The target is the putative 6-carboxy-5,6,7,8-tetrahydropterin synthase of Archaeoglobus fulgidus.

Target sequence: MEEEMIIGISTSFSAAHSIPGHKKCGKVHGHNFKVEVEISGKVKENGMVMDFFDLKRIVNEVVAKFDHTLLNEQIEIPTSENICLRIFSELAEKGLNVRRVRVAENEDKWAEIRR

Starting antibody Fv, with heavy (HC) and light (LC) chains each numbered sequentially: VH: EVQLVQSGAEVKKPGSSVKVSCKASGGIFYVLGFSWVRQAPGQGLEWMGVIVLLIDTTNYAQKFQGRVTITADESTSTAYMELSSLRSEDTAVYYCARVIFWSKLLAYWGQGTLVTVSS VL: NFMLTQPHSVSESPGKTVTISCTRSSGNIGKSFVQWYQQRPGSAPTTVIYENNKRPSGVPDRFSGSIDSSSNSASLTISGLKTEDEADYYCQSSEIGSYIIVFGGGTKLTVL

Predicted structure:
Amino acid sequence: MEEEMIIGISTSFSAAHSIPGHKKCGKVHGHNFKVEVEISGKVKENGMVMDFFDLKRIVNEVVAKFDHTLLNEQIEIPTSENICLRIFSELAEKGLNVRRVRVAENEDKWAEIRR
Amino acid sequence: EVQLVQSGAEVKKPGSSVKVSCKASGGIFYVLGFSWVRQAPGQGLEWMGVIVLLIDTTNYAQKFQGRVTITADESTSTAYMELSSLRSEDTAVYYCARVIFWSKLLAYWGQGTLVTVSS
Amino acid sequence: NFMLTQPHSVSESPGKTVTISCTRSSGNIGKSFVQWYQQRPGSAPTTVIYENNKRPSGVPDRFSGSIDSSSNSASLTISGLKTEDEADYYCQSSEIGSYIIVFGGGTKLTVL
């Protein structure tokens, strides 16, 4: 049994937001946000850190709150950075050893936190 | 259960400094920030500043800029607030609180620390 | 910077409804979240409303919050008023683009 192994999944949600005080993004608009999550842990006797279906279920529980919503009702300033930080925090509170979260509003624009 | 336990009451002389501690238990230390709020006798709540641990950022109310320092130590699960150049107007109960950075809600509060500044 | 103005005191009889206002002096109150805290003498504040209109677990549904953009204000409404609701109430909002937090001056609620 080595040090910790990293595993990851991706998911997505569709939501609208506006960025208060921003000149270009201050009006409500929508994106299909892609979310990438990496966790670490020891490989157990069954050969897994965690079942990928369980990991994806937990991550989807967190992101489902945002899907088909106006993010401003849940996040004061719903930038990709703040969405990313919130998802990181909620997954950590669910007991995951979260190592990376990335939130992309499209292929070109994304925010990421690593720990 | 998130709990915040603050250091005990202090009596200080004008011109000195005070450092109040706030030990956190329960939850994940770095995912919430710490904010400090004071309340002078018979007065309302006055926000002093915040540290947001996940992004290593501090912000202070303009009134306290230059006199207040807020820090946190993950290894001891403890936040600190130091207020320098004390005056009699600084006599207050000082609260620490855990702050949810995306809403700025002060979700959990310590019991408060009375700091009395007198000669 | 902005100020949040609350009435200094309000009073009402048990079983009735009271509304406590919180008016923002500048900027749009609807662009930041408003929280409401209850404080009893000798105790730390506790949350009764967060994110404008949400209740923490254990806060009864007779507590509600609302935003009125036309008056640039928030309101805390307590229906079915009980004697244990007697406390000081503070609204809180924030400055956009920073982590600056502002409290209202507080409202003493008396239940007669």
């Amino acid at each position: 049994m080595e040090e910790e192994m990293i595993i990851g999944i991706s998911t997505s949600f569709s939501a609208a937001h506006s960025i208060p005080g921003h000149k270009k993004c201050g009006k409500v608009h929508g994106h299909n946000f892609k979310v990438e999550v990496e966790i670490s842990g020891k490989v157990k006797e069954n050969g897994m850190v965690m079942d990928f279906f369980d990991l994806k279920r937990i991550v989807n529980e967190v992101v489902a709150k945002f899907d088909h919503t106006l993010l401003n009702e849940q996040i004061e300033i719903p930038t990709s950075e703040n969405i990313c930080l919130r998802i990181f925090s909620e997954l950590a509170e669910k007991g995951l050893n979260v190592r990376r979260v990335r939130v992309a509003e499209n292929e070109d624009k994304w925010a990421e936190i690593r720990r | 259960e998130v709990q915040l336990v603050q250091s005990g009451a202090e009596v200080k002389k004008p011109g000195s400094s005070v450092k109040v501690s706030c030990k956190a238990s329960g939850g994940i230390f770095y995912v919430l920030g710490f904010s400090w709020v004071r309340q002078a006798p018979g007065q309302g709540l006055e926000w002093m500043g915040v540290i947001v641990l996940l992004i290593d950022t501090t912000n202070y109310a303009q009134k306290f800029q230059g006199r207040v320092t807020i820090t946190a130590d993950e290894s001891t699960s403890t936040a600190y607030m130091e207020l320098s150049s004390l005056r009699s107007e600084d006599t207050a109960v000082y609260y620490c609180a855990r702050v949810i950075f995306w809403s700025k809600l002060l979700a959990y509060w310590g019991q408060g620390t009375l700091v009395t500044v007198s000669s | 910077n902005f100020m949040l103005t609350q009435p200094h005191s309000v009073s009402e009889s048990p079983g009735k409804t009271v509304t406590i206002s919180c008016t923002r002096s500048s900027g749009n109150i609807g662009k930041s979240f408003v929280q409401w805290y209850q404080q009893r003498p000798g105790s730390a504040p506790t949350t009764v409303i967060y994110e404008n209109n949400k209740r923490p677990s254990g806060v009864p549904d007779r507590f509600s919050g609302s935003i009125d953009s036309s008056s640039n204000s928030a309101s805390l409404t307590i229906s079915g008023l009980k004697t244990e609701d007697e406390a000081d109430y503070y609204c809180q909002s924030s400055e956009i683009g920073s982590y600056i937090i502002v409290f209202g001056g507080g409202t003493k609620l008396t239940v007669l």

All structures and binding effects described here are predicted by computation, and none is measured.

The first variant, HC V31L + LC F33N + LC E51H, is predicted to diminish binding relative to the starting design. LC Phe33 lies against target residues Glu73 through Glu76, whereas the smaller Asn only grazes Glu76, and HC Trp102 loses its backbone hydrogen bond to that residue. HC Leu31 trades target Glu93 for Phe88 and Ala92, and LC His51 makes no lasting contact. Loss of the aromatic ring is a plausible cause.

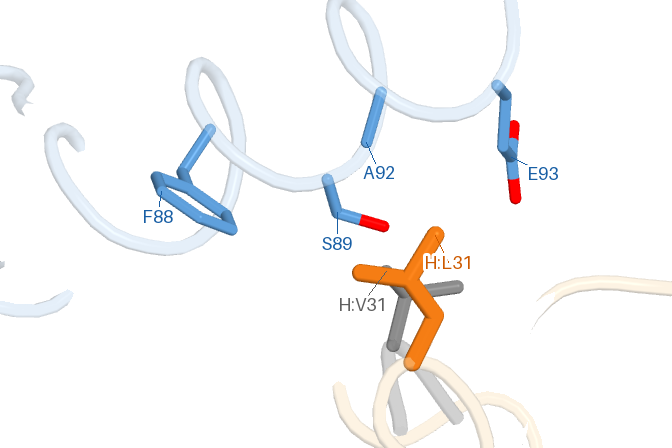
HC V31L beside target Phe88, Ser89, Ala92 and Glu93, with the old side chain gray, the new one orange and target residues blue. These views use one predicted model apiece and draw its polar contacts as dashes; some don't hold up in repeat predictions, and the text doesn't count them.

HC I28V + HC L53N leaves predicted binding about the same, so the starting design remains the current lead. HC Val28 adds contact with target Ala92 and a backbone hydrogen bond to Glu93, while HC Asn53 stays out of contact. HC Leu54 loses target Phe88 and Ile113, perhaps offsetting the gains.

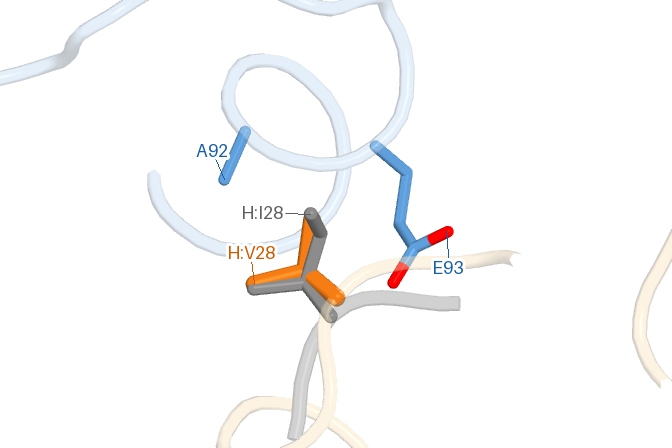
HC I28V beside target Ala92 and Glu93.

With HC Y30E + HC V31Y + LC S94Q, expected affinity hardly changes. HC Glu30 gives up the contacts Tyr30 makes with target Phe88 and Arg115, but the binder shifts and HC Tyr31 takes them over, so one ring may stand in for the other. LC Gln94 drops the hydrogen bond to target Glu76.

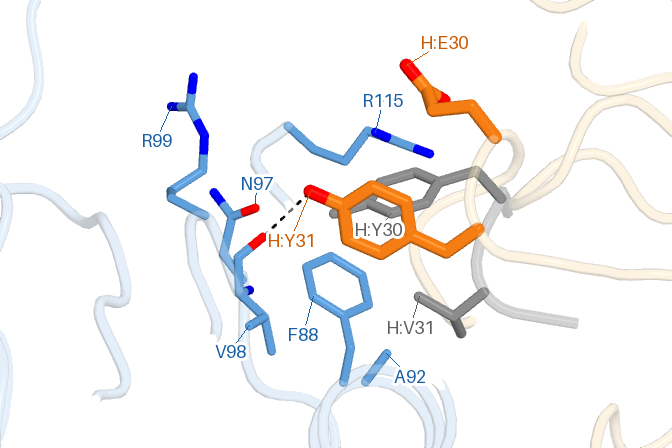
HC V31Y + HC Y30E near target Phe88, Ala92, Val98 and Arg115, with the old binder overlaid on the new pose.

HC I28N + HC W102E + LC F33Y + LC G97L is expected to reduce affinity sharply. No reliable bound arrangement emerges, so new contacts cannot be read. In the current lead, HC Trp102 rests against target Ile75 and Arg86 and pairs its backbone with Glu76. Replacing that broad ring with a negative charge beside an acidic loop is one likely problem.

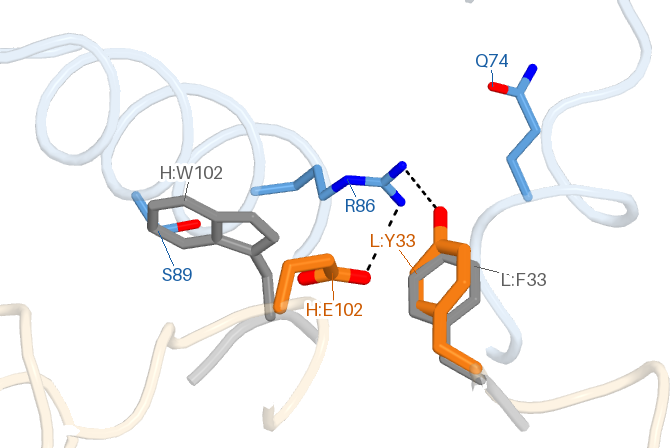
HC W102E + LC F33Y with target Gln74, Arg86 and Ser89, the old binder overlaid on the new pose.

The variant HC V31N + HC L54W + HC W102D + LC K54D is predicted to diminish binding greatly, and its placement is uncertain. Besides removing the HC Trp102 ring, it adds bulk where HC Leu54 meets target Leu85, Phe88 and Ile113. It also puts an acid where LC Lys54 donates a hydrogen bond to the target Glu73 backbone. Any of these could contribute.

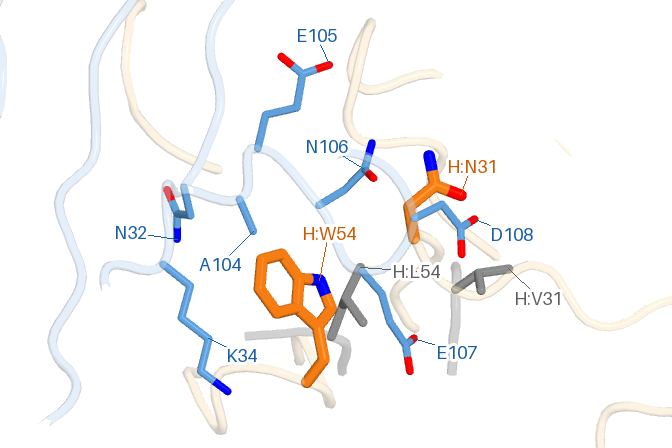
HC L54W + HC V31N with target Asn32, Lys34 and Ala104 through Asp108, the old binder overlaid on the new pose.

HC L54Y + LC S32H + LC E51L + LC I96F has little effect on predicted binding. LC Phe96 extends from target Pro20 to Glu76 and Ile77, and LC Leu51 settles against target Gln74. However, HC Tyr54 keeps only target Leu85 of the leucine's three hydrophobic partners, so gains and losses may cancel.

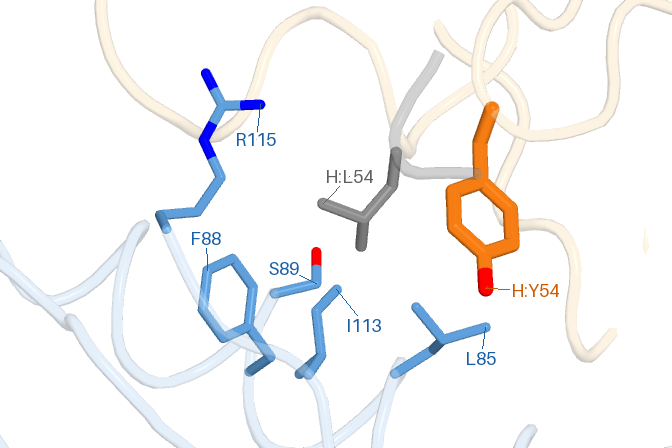
HC L54Y among target Leu85, Phe88 and Ile113.

For HC Y30W + HC L54V + HC W102D, the prediction is greatly diminished binding. The model cannot place this binder with confidence. All three original side chains make nonpolar contacts, but an acid at HC 102 is the feature shared with the earlier severe losses, which points to the tryptophan as an anchor without isolating it.

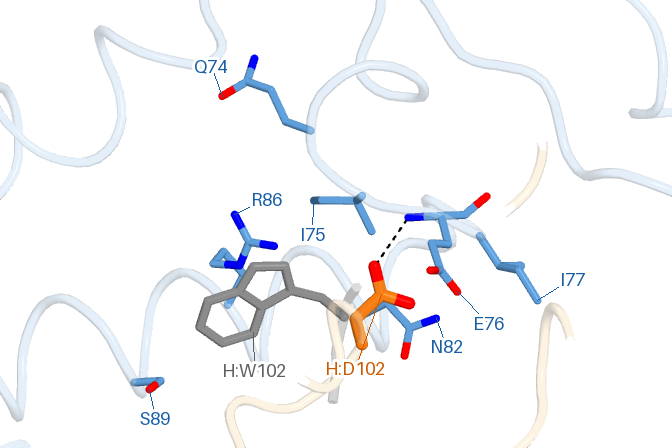
HC W102D near target Ile75, Glu76 and Arg86.

HC I28V + LC K31S + LC I96F is expected to leave affinity roughly unchanged. HC Val28 again adds target Ala92 and a backbone hydrogen bond to Glu93, and LC Phe96 adds target Ile77. On the other side, LC Ser31 loses the lysine's faint touch on target Pro20, and LC Ser94 no longer bonds to target Glu76.

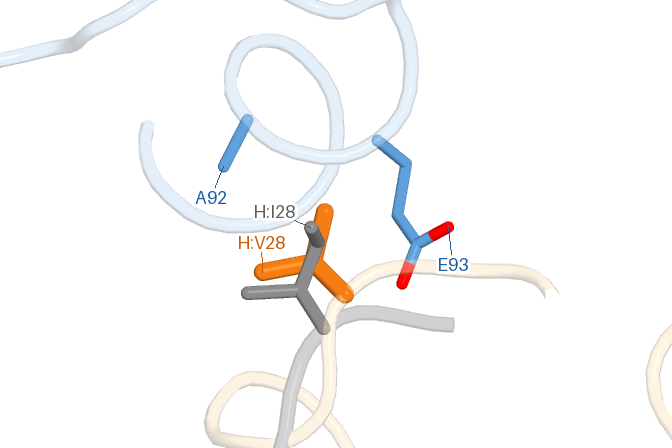
HC I28V next to target Ala92 and Glu93.

HC G27Y + HC V31Q is expected to reduce affinity. HC Tyr27 reaches target Gly95, while HC Gln31 leaves target Ser89 and Glu93 for Phe88 and Ala92 and bonds to the backbones of Leu96 and Val98. The binder shifts, separating HC Tyr30 from target Phe88 and HC Leu54 from target Leu85. The new hydrogen bonds apparently do not repay the lost hydrophobic packing.

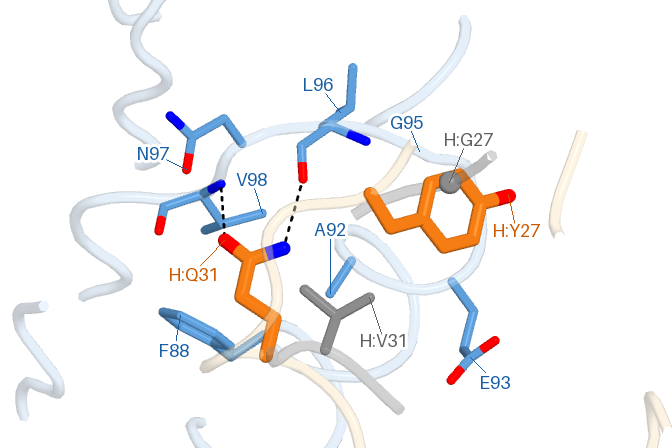
HC V31Q + HC G27Y near target Phe88, Ala92 and Gly95 through Val98, with the old binder overlaid on the new pose.

HC I28N + LC E51N + LC S94K makes no clear difference to predicted binding. LC Lys94 replaces a hydrogen bond to target Glu76 with a salt bridge, and HC Asn28 swaps packing against target Glu93 for a backbone hydrogen bond. Possibly balancing this, HC Glu74 loses its salt bridge to target Arg115, and HC Trp102 its backbone bond to target Glu76.

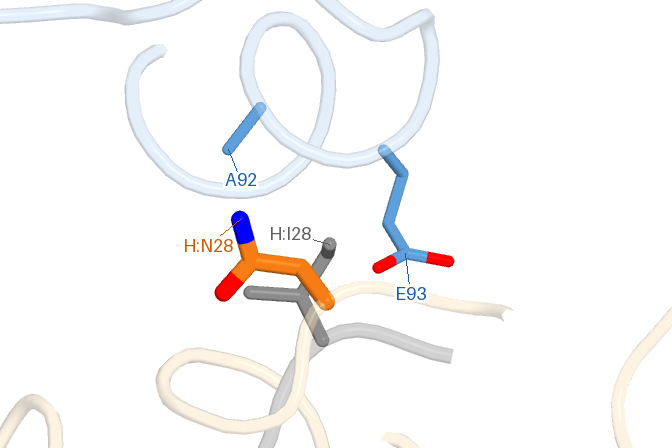
HC I28N beside target Ala92 and Glu93.

HC I28V + LC K31L + LC I96Y is predicted to boost binding and becomes the current lead. LC Leu31 sits against target Pro20, which the lysine only brushes. LC Tyr96 keeps the isoleucine's contact with that proline, adds target Ile77 and hydrogen-bonds to the proline's backbone, which a phenylalanine side chain cannot do. Since HC I28V also appears in two neutral variants, the LC pair is the likelier source of the gain.

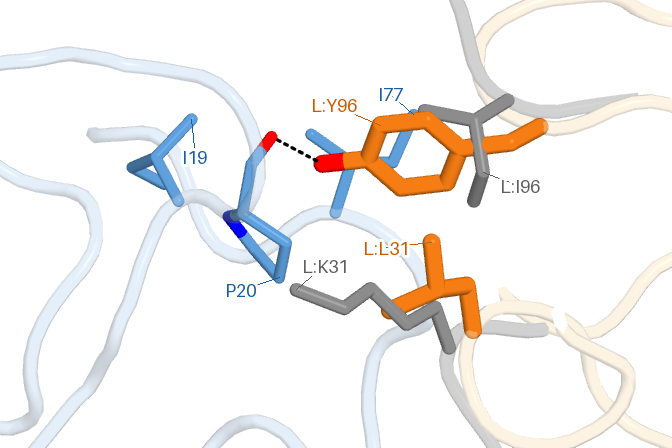
LC I96Y + LC K31L beside target Ile19, Pro20 and Ile77.

On this new lead, HC L32M + HC V52I + HC F101P + LC N28D leaves expected affinity about level. HC Pro101 keeps the phenylalanine's contact with target Leu85 but not Arg86, and the other three positions have no stable target contact. Elsewhere, HC Trp102 gains target Ser89 while HC Ile55 loses target Leu85.

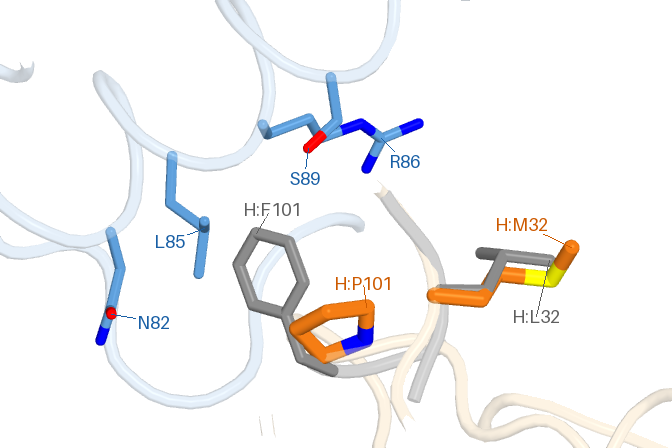
HC F101P + HC L32M with target Asn82, Leu85, Arg86 and Ser89.

HC L32M + HC G33A + HC L53P + LC S98T is expected to enhance affinity slightly, and all four mutations are carried forward. None of these positions steadily touches the target before or after, so their own contacts offer no explanation. HC Val28 gains target Ala92 and HC Val31 gains target Phe88, perhaps through a subtle change in loop shape.

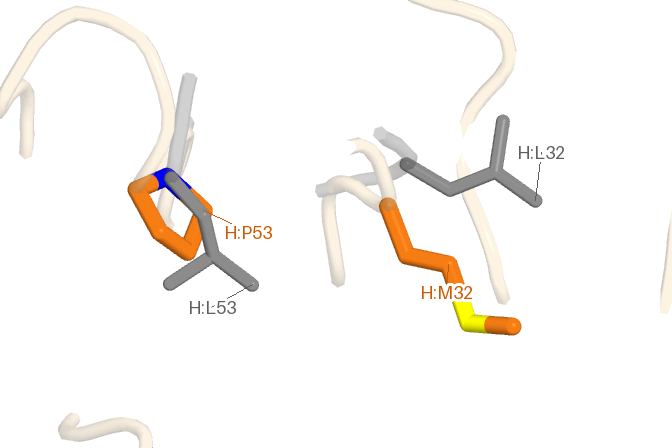
HC L53P + HC L32M, with no target residue near enough to be drawn.

Adding HC I100L + HC F101P is predicted to boost binding, making this variant the current lead. HC 100 stays out of contact, and HC Pro101 touches target Leu85 as the phenylalanine does. The new contacts lie elsewhere: HC Trp102 reaches target Leu85, HC Ile55 target Ile113, and HC Val31 target Ala92. The pair may help the loops seat more closely, though proline cannot be credited alone, having appeared in a neutral variant.

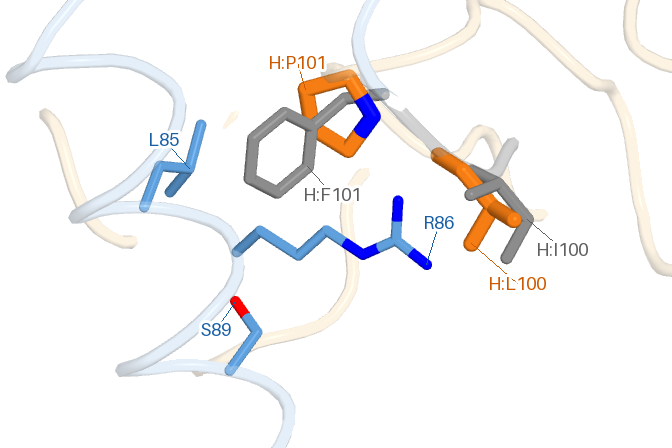
HC F101P + HC I100L near target Leu85, Arg86 and Ser89.

With HC V99D + HC P101F + LC N28D, predicted binding stays much the same. The restored HC Phe101 covers target Leu85 and Ser89 while HC Trp102 loses both, and neither aspartate engages the target. The two rings seem able to share out this patch of helix, suggesting that proline is not essential.

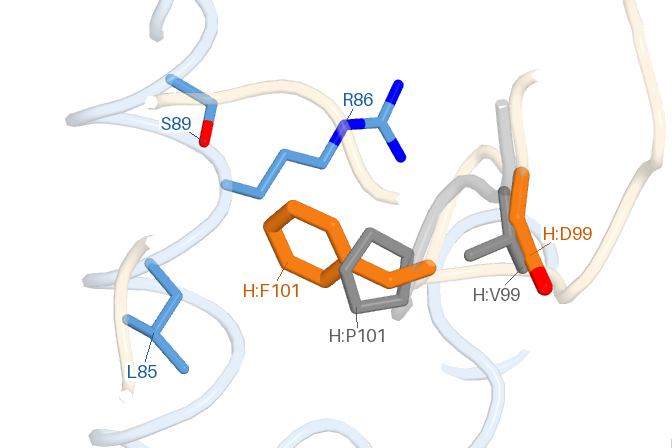
HC P101F + HC V99D near target Leu85, Arg86 and Ser89.

HC Y30M + HC S103N + LC F33E + LC Y96M is expected to reduce affinity severely. LC Glu33 keeps target Glu76 but loses the ring's contacts with Glu73, Gln74 and Ile75, and its charge may be repelled by this acidic stretch. LC Met96 lacks the hydrogen bond to target Pro20. HC Met30 retains target Phe88 and Arg115, and HC Asn103 gives up only a faint contact, so suspicion falls mainly on the LC mutations.

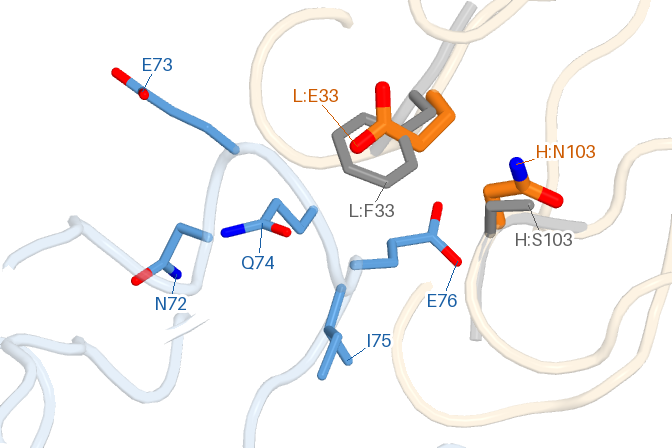
LC F33E + HC S103N beside target Asn72 through Glu76.

HC R98N + LC F33Y + LC Y96I is predicted to leave binding essentially unchanged. HC Asn98 loses the arginine's salt bridge to target Glu93, and LC Ile96 keeps only packing against target Pro20. LC Tyr33 may compensate, since it stays against target Ile75 and Glu76 and adds hydrogen bonds to the backbones of Asn72, Gln74 and Ile75.

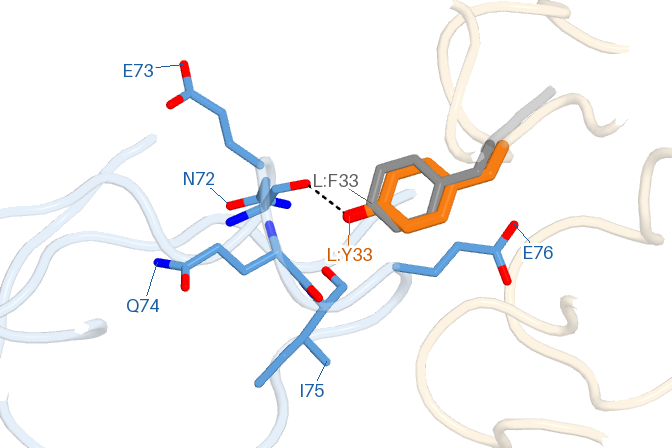
LC F33Y beside target Asn72 through Glu76.

For HC V28T + HC P53S + LC N28D + LC I101L, expected affinity is similar to that of the current lead. HC Thr28, close to valine in shape, keeps target Ala92 and adds a hydrogen bond to its backbone. The other mutated positions remain out of contact, while HC Ile55 loses target Ile113 and HC Trp102 loses target Leu85.

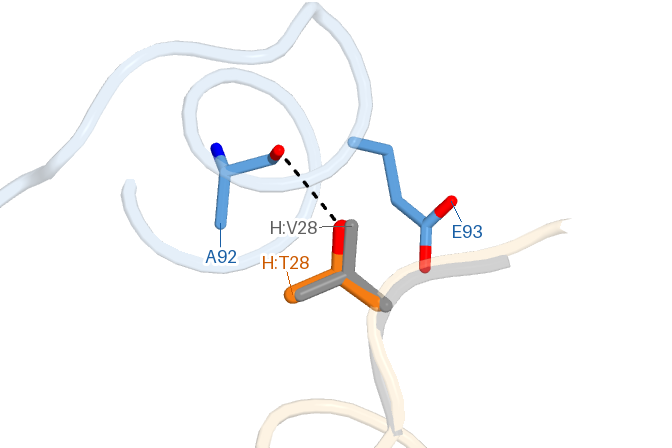
HC V28T beside target Ala92 and Glu93.

The best design carries I28V + L32M + G33A + L53P + I100L + F101P on HC and K31L + I96Y + S98T on LC. Together they are expected to enhance affinity greatly over the start, with a confidently modelled interface.

Final sequence: VH: EVQLVQSGAEVKKPGSSVKVSCKASGGVFYVMAFSWVRQAPGQGLEWMGVIVPLIDTTNYAQKFQGRVTITADESTSTAYMELSSLRSEDTAVYYCARVLPWSKLLAYWGQGTLVTVSS VL: NFMLTQPHSVSESPGKTVTISCTRSSGNIGLSFVQWYQQRPGSAPTTVIYENNKRPSGVPDRFSGSIDSSSNSASLTISGLKTEDEADYYCQSSEYGTYIIVFGGGTKLTVL

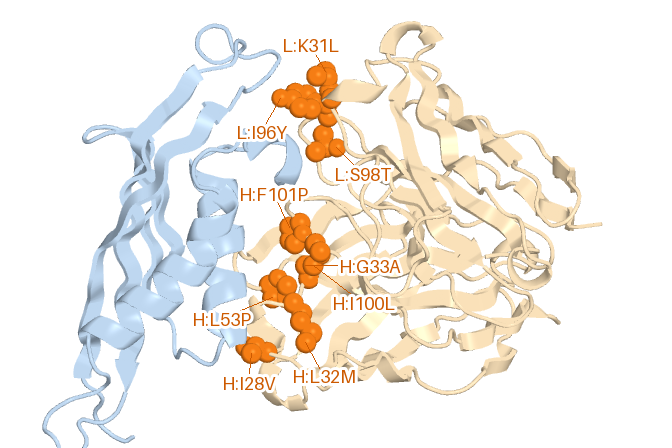
The whole final complex, with the target pale blue, the binder pale orange and side chains that differ from the start as orange spheres.

Against this target, the predictions favor aromatic side chains along its Glu73 to Glu76 stretch: Trp at HC 102, and Phe or possibly Tyr at LC 33. They favor nonpolar cover for target Leu85, Phe88, Ala92 and Ile113, supplied by HC Val28, Tyr30, Val31, Leu54, Ile55 and Pro or Phe at 101. At target Pro20, the preferred pair is LC Leu31 with LC Tyr96, which combines packing with a hydrogen bond. Complementary charges complete the interface, with HC Lys104, Arg98 and Glu74 meeting target Glu76, Glu93 and Arg115, respectively.

The predictions argue against acids at HC 102, Asn or Glu at LC 33, and polar contacts gained at the expense of hydrophobic packing. No variant with a larger residue at HC 31 or HC 54 improves predicted binding. Because every variant combines mutations, each of these preferences remains an inference.